Client: What is the target?

Consultant: It is a Crp/Fnr family transcriptional regulator from Planococcaceae, possibly just one domain of it. The binder is a nanobody of 113 residues.

Client: Here are the sequences, each numbered sequentially rather than by an antibody scheme.

Target: MTRRLQVSEKQTTQVGIENVASRIVAFLADYVVDENNHTFVDLPMTRKDLASYLGTTPETSSRKFSALEEQDLIRQHAKNRIEIMDLDELLFSVE

Starting nanobody: DVQLQASGGGSVQAGGSLRLSCVASQNVFNSQLMGWYRQVPGSQRERVALINSRGPTYAGSVEGRFTISRDNAKNSIYLQMNNLKPEDSAVYYCRAISDGWYWGQGTQVTVSS

Co-folded model of the target and the binder:
């Protein structure tokens, strides 16, 4: 009896947990604009609300943004503007 | 299980036009990014055009000649390619980014001089 239920309950709960960076990149790509030879995102919400939206903590979100910046994929500016240094490199960094 | 189906490729003379279509089998249009990439043998895929909730963006090599559009009711994006050049010859791939990262199968575009 119990063995049949066990087989059908294959866990997929780990999908996306290690991919906080990919959820950040997907969010940035969805809001990116290209104006005057500058590619950027003006975050439409606070950093706290963004972390909640992405299903993570503010601390984890902040670390992932910093990691992207260390890789020269983004640059963080005042008033929650995120400059995208190379959109193609950013998109491929999380594949 | 999301499927992306690209179509509309073919052979044309330089200066001609083609229109590519990509339809998603499931709803991936939750204000997420879709787009077109292309690849020639021996090279990496390169971005051609993307469309997101803020509108389209284009690679510099196709700006002014190609137009990406989206029809959310049909779960589809399109690429209108005008004034085609031999260097536009490639396999064109549809891509979607939503709750995952998806690629469609390629469609061949061949532009002869």
């Amino acid at each position: 009896m119990t063995r049949r239920l066990q087989v059908s309950e294959k866990q997929t709960t780990q999908v996306g947990i290690e991919n906080v960076a990919s959820r950040i990149v997907a969010f940035l790509a969805d809001y990116v604009v290209d104006e005057n030879n500058h590619t950027f995102v003006d975050l439409p919400m606070t950093r706290k609300d963004l972390a909640s939206y992405l299903g993570t903590t503010p601390e984890t979100s902040s670390r992932k943004f910093s990691a992207l910046e260390e890789q020269d994929l983004i640059r963080q500016h005042a008033k929650n503007r995120i400059e995208i240094m190379d959109l193609d490199e950013l998109l491929f960094s999380v594949e | 299980d999301v499927q992306l189906q690209a179509s509309g490729g073919g052979s044309v003379q330089a200066g001609g036009s083609l229109r590519l279509s990509c339809v998603a089998s499931q709803n991936v249009f939750n204000s997420q990014l879709m787009g077109w990439y292309r690849q020639v043998p021996g090279s990496q895929r390169e971005r051609v055009a993307l469309i997101n909730s803020r509108g389209p963006t284009y690679a510099g090599s196709v700006e002014g000649r190609f137009t990406i559009s989206r029809d959310n009711a049909k779960n589809s994006i399109y690429l209108q390619m005008n004034n085609l050049k031999p260097e536009d010859s490639a396999v064109y791939y549809c891509r979607a980014i939503s709750d995952g990262w998806y690629w469609g199968q390629g469609t061949q575009v061949t532009v002869s001089s």

Where does the nanobody sit?

Consultant: On a mostly helical surface. CDR1 and CDR2 meet the target's stretch from A29 to V33. CDR3 and the framework cover a hydrophobic patch including A26, L91 and F92, with acidic D88 and E95 nearby. The structures are all computed, and every outcome comes from comparing predicted interfaces, with nothing measured.

Client: In the first round, which way does L33V push predicted binding?

Consultant: Upward. In CDR1, leucine rests against the target's A29. Valine keeps that contact and adds D30, while the binder's W101 gains the target's A26. The shorter side chain may let the surfaces settle closer. This variant becomes the incumbent, the design that further substitutions build on.

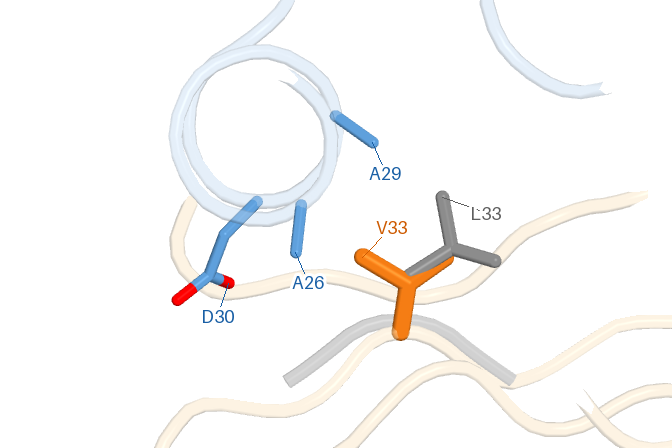
L33V near the target's A26, A29 and D30, with the old side chain gray, the new one orange and target residues blue. Throughout, dashed lines are the polar contacts of just the one model drawn; some don't hold up in repeat predictions, and the text doesn't count them.

Client: Is the N52F variant predicted to be a stronger binder?

Consultant: No, much weaker. N52 in CDR2 hydrogen-bonds to the target's backbone at A29, D30 and V32. Phenylalanine is bulkier and cannot make those bonds, which may be why the model finds no reliable placement for the nanobody. The incumbent stays.

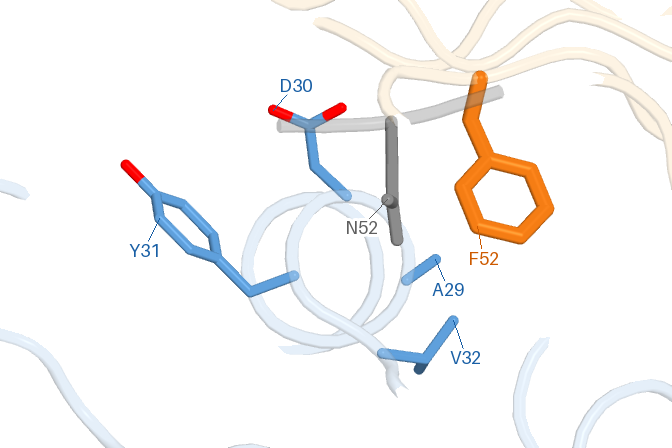
N52F beside the target's A29, D30, Y31 and V32.

Client: With N52H+R95I, would you expect a stronger or weaker binder?

Consultant: Far weaker, again without a trustworthy pose, so it is dropped. Histidine replaces the amide that grips the target's backbone, and isoleucine removes the salt bridge from R95 in CDR3 to the target's E95. Either loss could be responsible.

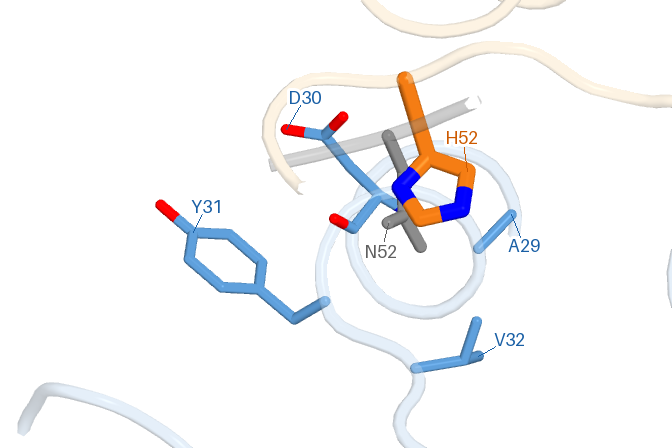
N52H with the target's A29, D30, Y31 and V32.

Client: Which better describes M34V in the predictions: stronger than the incumbent, or weaker?

Consultant: Stronger, and it is carried forward with L33V. Neither methionine nor valine at this CDR1 position keeps any steady hold on the target, but the binder's W103 gains a hydrogen bond to the target's E95. The effect seems indirect, perhaps through the nanobody's internal packing.

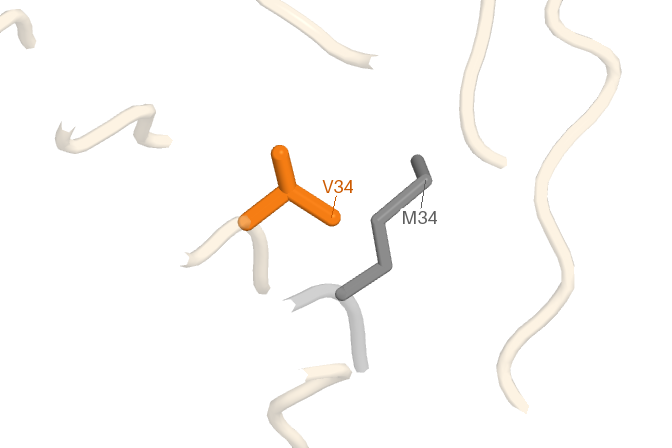
M34V, with no target residue near enough to draw.

Client: In which direction does R54G+T57N move computed binding?

Consultant: Sharply downward, so neither is kept. In CDR2, R54 lies against the target's Y31 and V33, whereas glycine only grazes D30. N57 loses threonine's faint contact with the target's D34. Losing arginine's long side chain is a plausible cause, but the pair isn't separated.

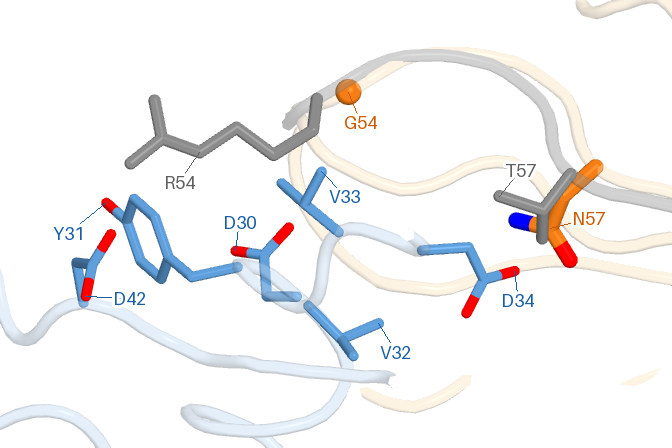
R54G+T57N near the target's D30, Y31, V33 and D34.

Client: Is D99G a stronger binder in the model?

Consultant: No, it is predicted to bind about as well. The CDR3 aspartate has no lasting target contact, and glycine merely brushes the target's Q11 and I17. The binder's S53 picks up the target's Y31 without evident benefit. The incumbent stands.

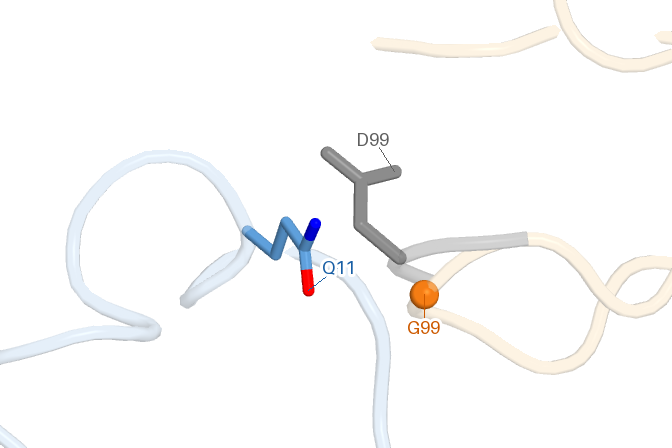
D99G near the target's Q11.

Client: If S98A were made, would you call the predicted binding stronger or weaker?

Consultant: Neither; it is comparable, and not adopted. Neither side chain at this CDR3 position engages the target consistently, so the hydroxyl appears dispensable.

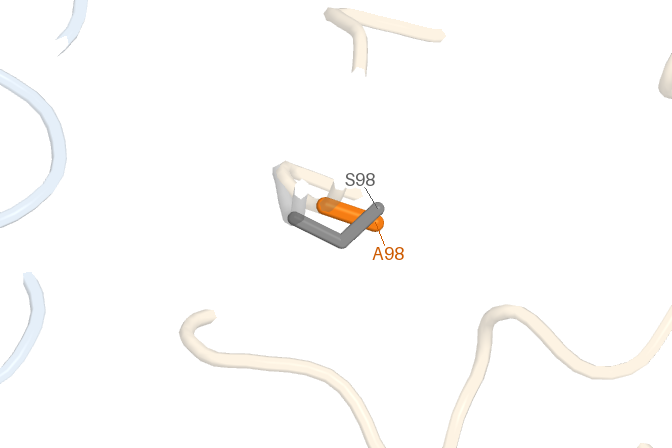
S98A, with no target residue within drawing range.

Client: Is V33E+W101T better described as a stronger or a weaker predicted binder?

Consultant: A much weaker one, and it is set aside. Glutamate hydrogen-bonds to the backbone of the target's D30 but puts two negative charges close together. In CDR3, tryptophan spans the target's S22, V25, A26, L91, V94 and E95, while threonine offers only a hydrogen bond to V94's backbone. The pose shifts, and the binder's N52 loses its bonds to D30 and V32. Repulsion and lost hydrophobic cover may both contribute.

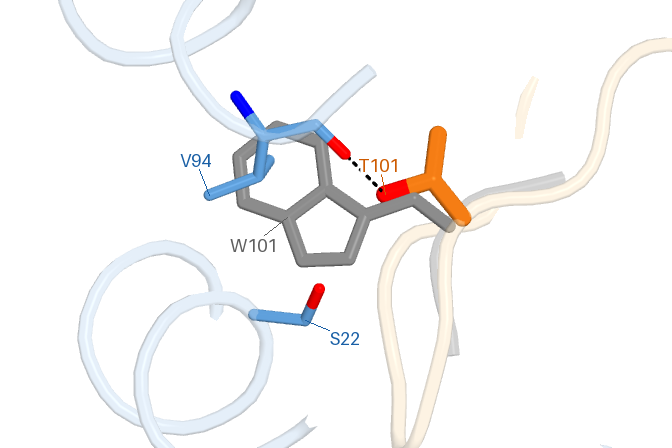
W101T near the target's S22 and V94, with the old binder laid onto the new pose.

Client: Where does S53G send predicted binding?

Consultant: Steeply down. S53 in CDR2 holds the target's D30 through both backbone and side chain. Glycine keeps the backbone hydrogen bonds but loses the hydroxyl's bond and the packing, and the nanobody shifts. Backbone bonding alone seems insufficient, so serine stays.

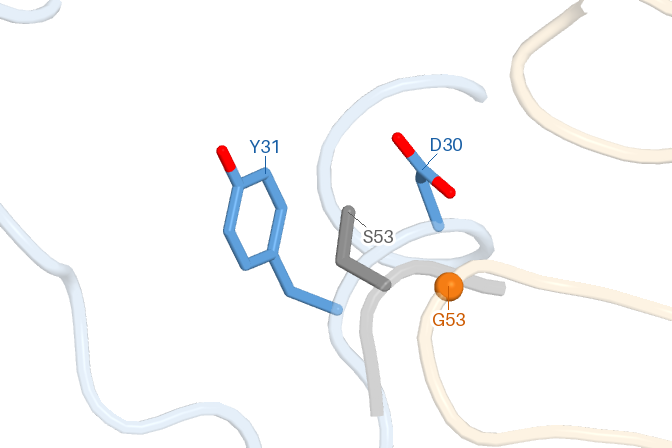
S53G beside the target's D30 and Y31.

Client: Is L50P expected to bind more strongly?

Consultant: No, far more weakly, and the model cannot place it with any certainty. L50 only skims the target's L87, so little direct contact is at stake. Proline restricts the backbone and lacks an amide hydrogen, so it may distort the start of CDR2. Leucine is retained.

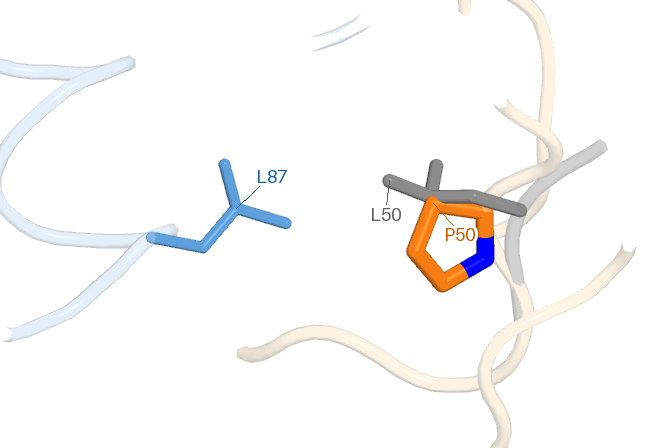
L50P near the target's L87, with the variant laid onto the earlier design's pose.

Client: Would you call W101L a stronger or weaker binder, going by the predictions?

Consultant: Much weaker. Of tryptophan's broad footprint on the target, leucine retains only E95. The pose moves, and although the binder's I97 gains the target's L91, its S53 no longer nestles against D30. Hydrophobicity alone apparently cannot replace a broad, flat side chain. The incumbent holds.

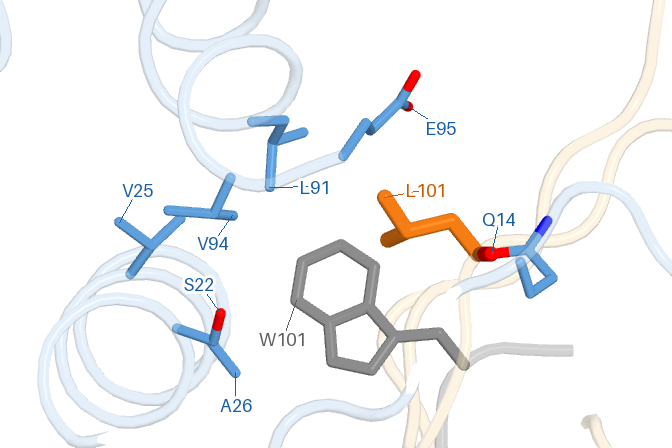
W101L among the target's S22, V25, A26, L91, V94 and E95.

Client: Which fits S53H+G100E in the model, stronger or weaker?

Consultant: Weaker by a wide margin, so both are discarded. Histidine touches the target's D30 and Y31, but the backbone-to-backbone bond with D30 is gone. E100 in CDR3 grazes the target's V15 and G16, where glycine had no steady contact. The pose shifts and the binder's R54 loses Y31. Histidine may crowd CDR2, though glutamate could also disturb its own loop.

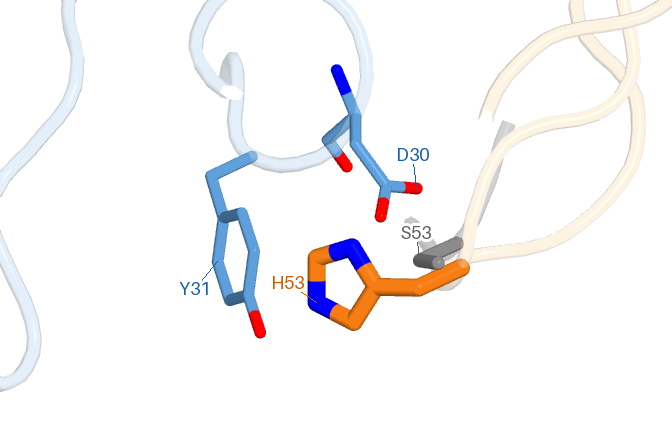
S53H against the target's D30 and Y31.

Client: In which direction does L50I push predicted binding?

Consultant: Far downward. Isoleucine loses the light touch on the target's L87, and the nanobody repositions. New contacts form elsewhere, but its R47 leaves L87, while its V33 and N52 lose contacts with the target's D30. Considering proline too, I infer that leucine's shape helps position CDR2. It stays.

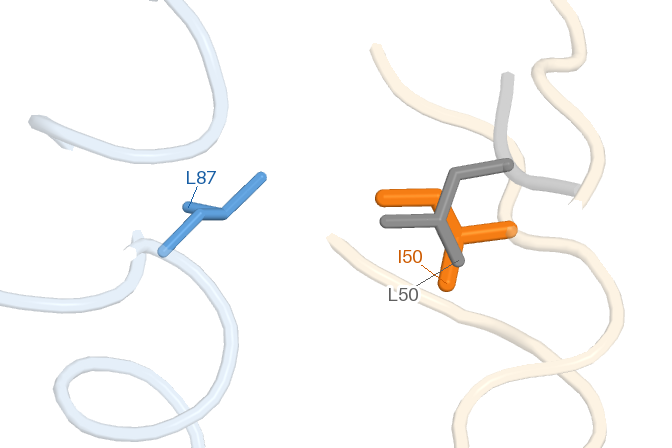
L50I near the target's L87.

Client: Is S53T+R95L computed to be a stronger binder?

Consultant: No, weaker, and it isn't kept. Threonine preserves serine's bonds to the target's D30 and adds contact with Y31, but leucine gives up the salt bridge to the target's E95. In the shifted pose, the binder's R47 trades its salt bridge with the target's D88 for one with D34. That points toward R95L, without isolating it.

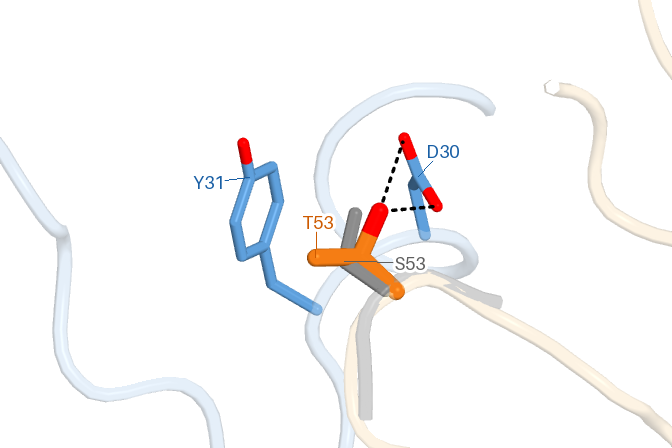
S53T beside the target's D30 and Y31.

Client: If N52K were made, would you expect stronger or weaker binding?

Consultant: Far weaker. Lysine still bonds to the target's backbone at A29, but not at D30 or V32. The pose changes, pulling the binder's V33 off A29 and D30. All the replacements here suggest that a compact amide, able to donate and accept hydrogen bonds, suits this backbone. Asparagine remains.

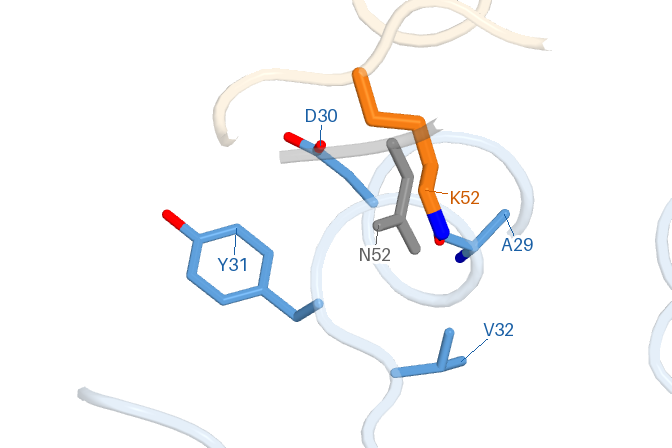
N52K with the target's A29, D30, Y31 and V32.

Client: Against the incumbent, is Y102E a stronger or a weaker predicted binder?

Consultant: A much weaker one, so tyrosine stays. Neither residue at this CDR3 position contacts the target steadily, and the binder's I97 even gains the target's L91. The contacts don't explain the drop.

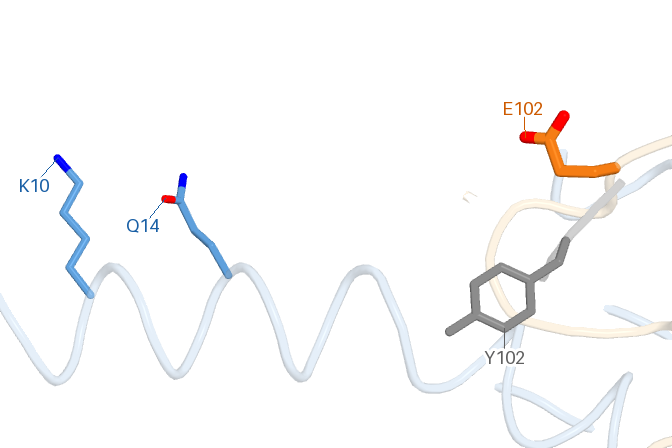
Y102E with the target's K10 and Q14.

Client: Which way does I97V move modelled binding?

Consultant: Strongly downward, and it is not taken up. Both side chains sit against the target's A26 from CDR3, so the contacts offer no clear reason. Valine, one carbon smaller, may fill the space less well.

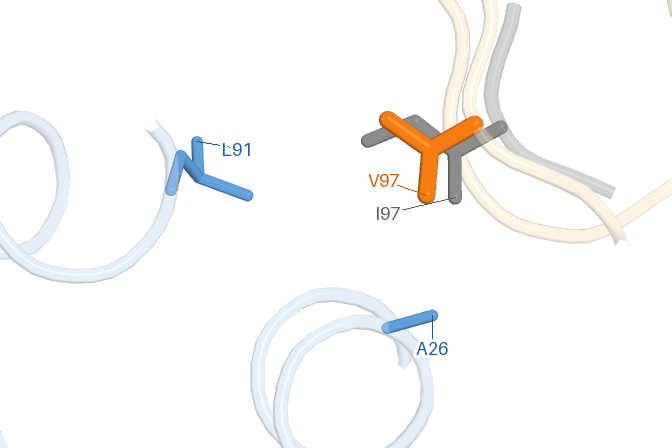
I97V near the target's A26 and L91.

Client: Is S31A+W101F predicted to bind more strongly?

Consultant: Yes, and it becomes the incumbent. Position 31 in CDR1 has no steady target contact before or after. Phenylalanine keeps the target's V94 and E95, gives up S22, V25, A26 and L91, and reaches I17. The binder's Y37 also gains the target's D88. Given the leucine and threonine variants, an aromatic ring seems to suit position 101, but the gain cannot be credited to either substitution alone.

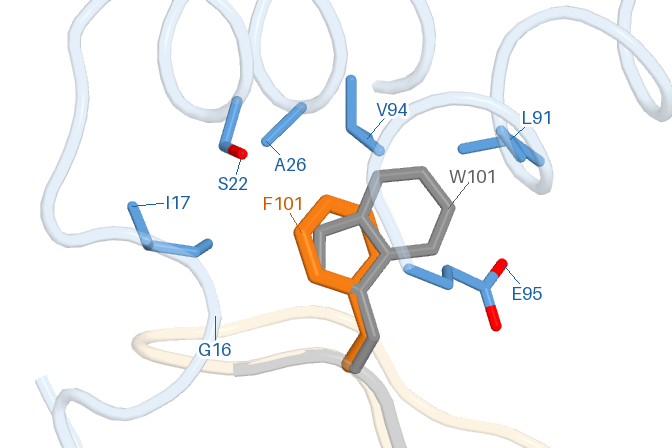
W101F near the target's I17, V94 and E95, with the old binder laid onto the new pose.

Client: With S98A+D99G on that incumbent, would you call predicted binding stronger or weaker?

Consultant: Neither; it is about level. S98 now brushes the target's I17 and D99 leans on its T13. Both contacts vanish, while the binder's F101 gains the target's A26. These edge contacts seem to matter little, and the incumbent is unchanged.

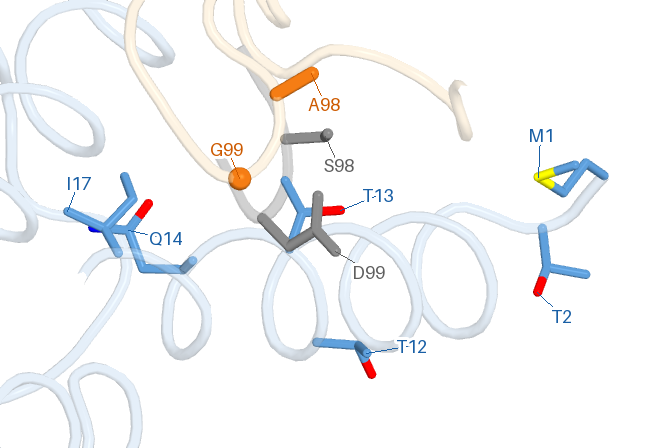
S98A+D99G near the target's T13, Q14 and I17.

Client: Which design comes out best overall?

Consultant: S31A+L33V+M34V+W101F. It is predicted to bind far better than the start, with a confidently modelled interface.

Final nanobody: DVQLQASGGGSVQAGGSLRLSCVASQNVFNAQVVGWYRQVPGSQRERVALINSRGPTYAGSVEGRFTISRDNAKNSIYLQMNNLKPEDSAVYYCRAISDGFYWGQGTQVTVSS

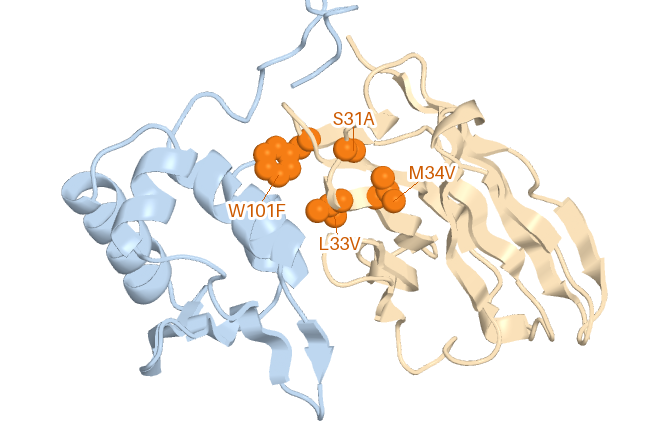
The whole final complex, with the target pale blue, the binder pale orange and side chains that differ from the start as orange spheres.

Client: So what does this target want from a binder?

Consultant: Around the target's A29 to V32, the predictions favor small, closely fitting side chains: the binder's N52 bonding to the backbone, S53 offering a hydroxyl to D30, and a compact valine at 33. Beside them, R54 lies along the target's Y31 and V33.

Across the rest of the site, they favor isoleucine at 97 against the target's A26 and an aromatic ring at 101 against V94 and E95. The binder's R47 and R95 pair with the target's D88 and E95, backed by hydrogen bonds from Y37 and W103, with W103 also covering the target's F92.

They disfavor larger residues at 52, glycine at 53, leucine at 101, and replacing L50 or Y102, even though those two scarcely meet the target. An acid beside the target's D30 and the loss of R54 or R95 also look risky, though each appears only alongside another substitution. The binder's positions 98 and 99 tolerate small replacements, with no predicted gain.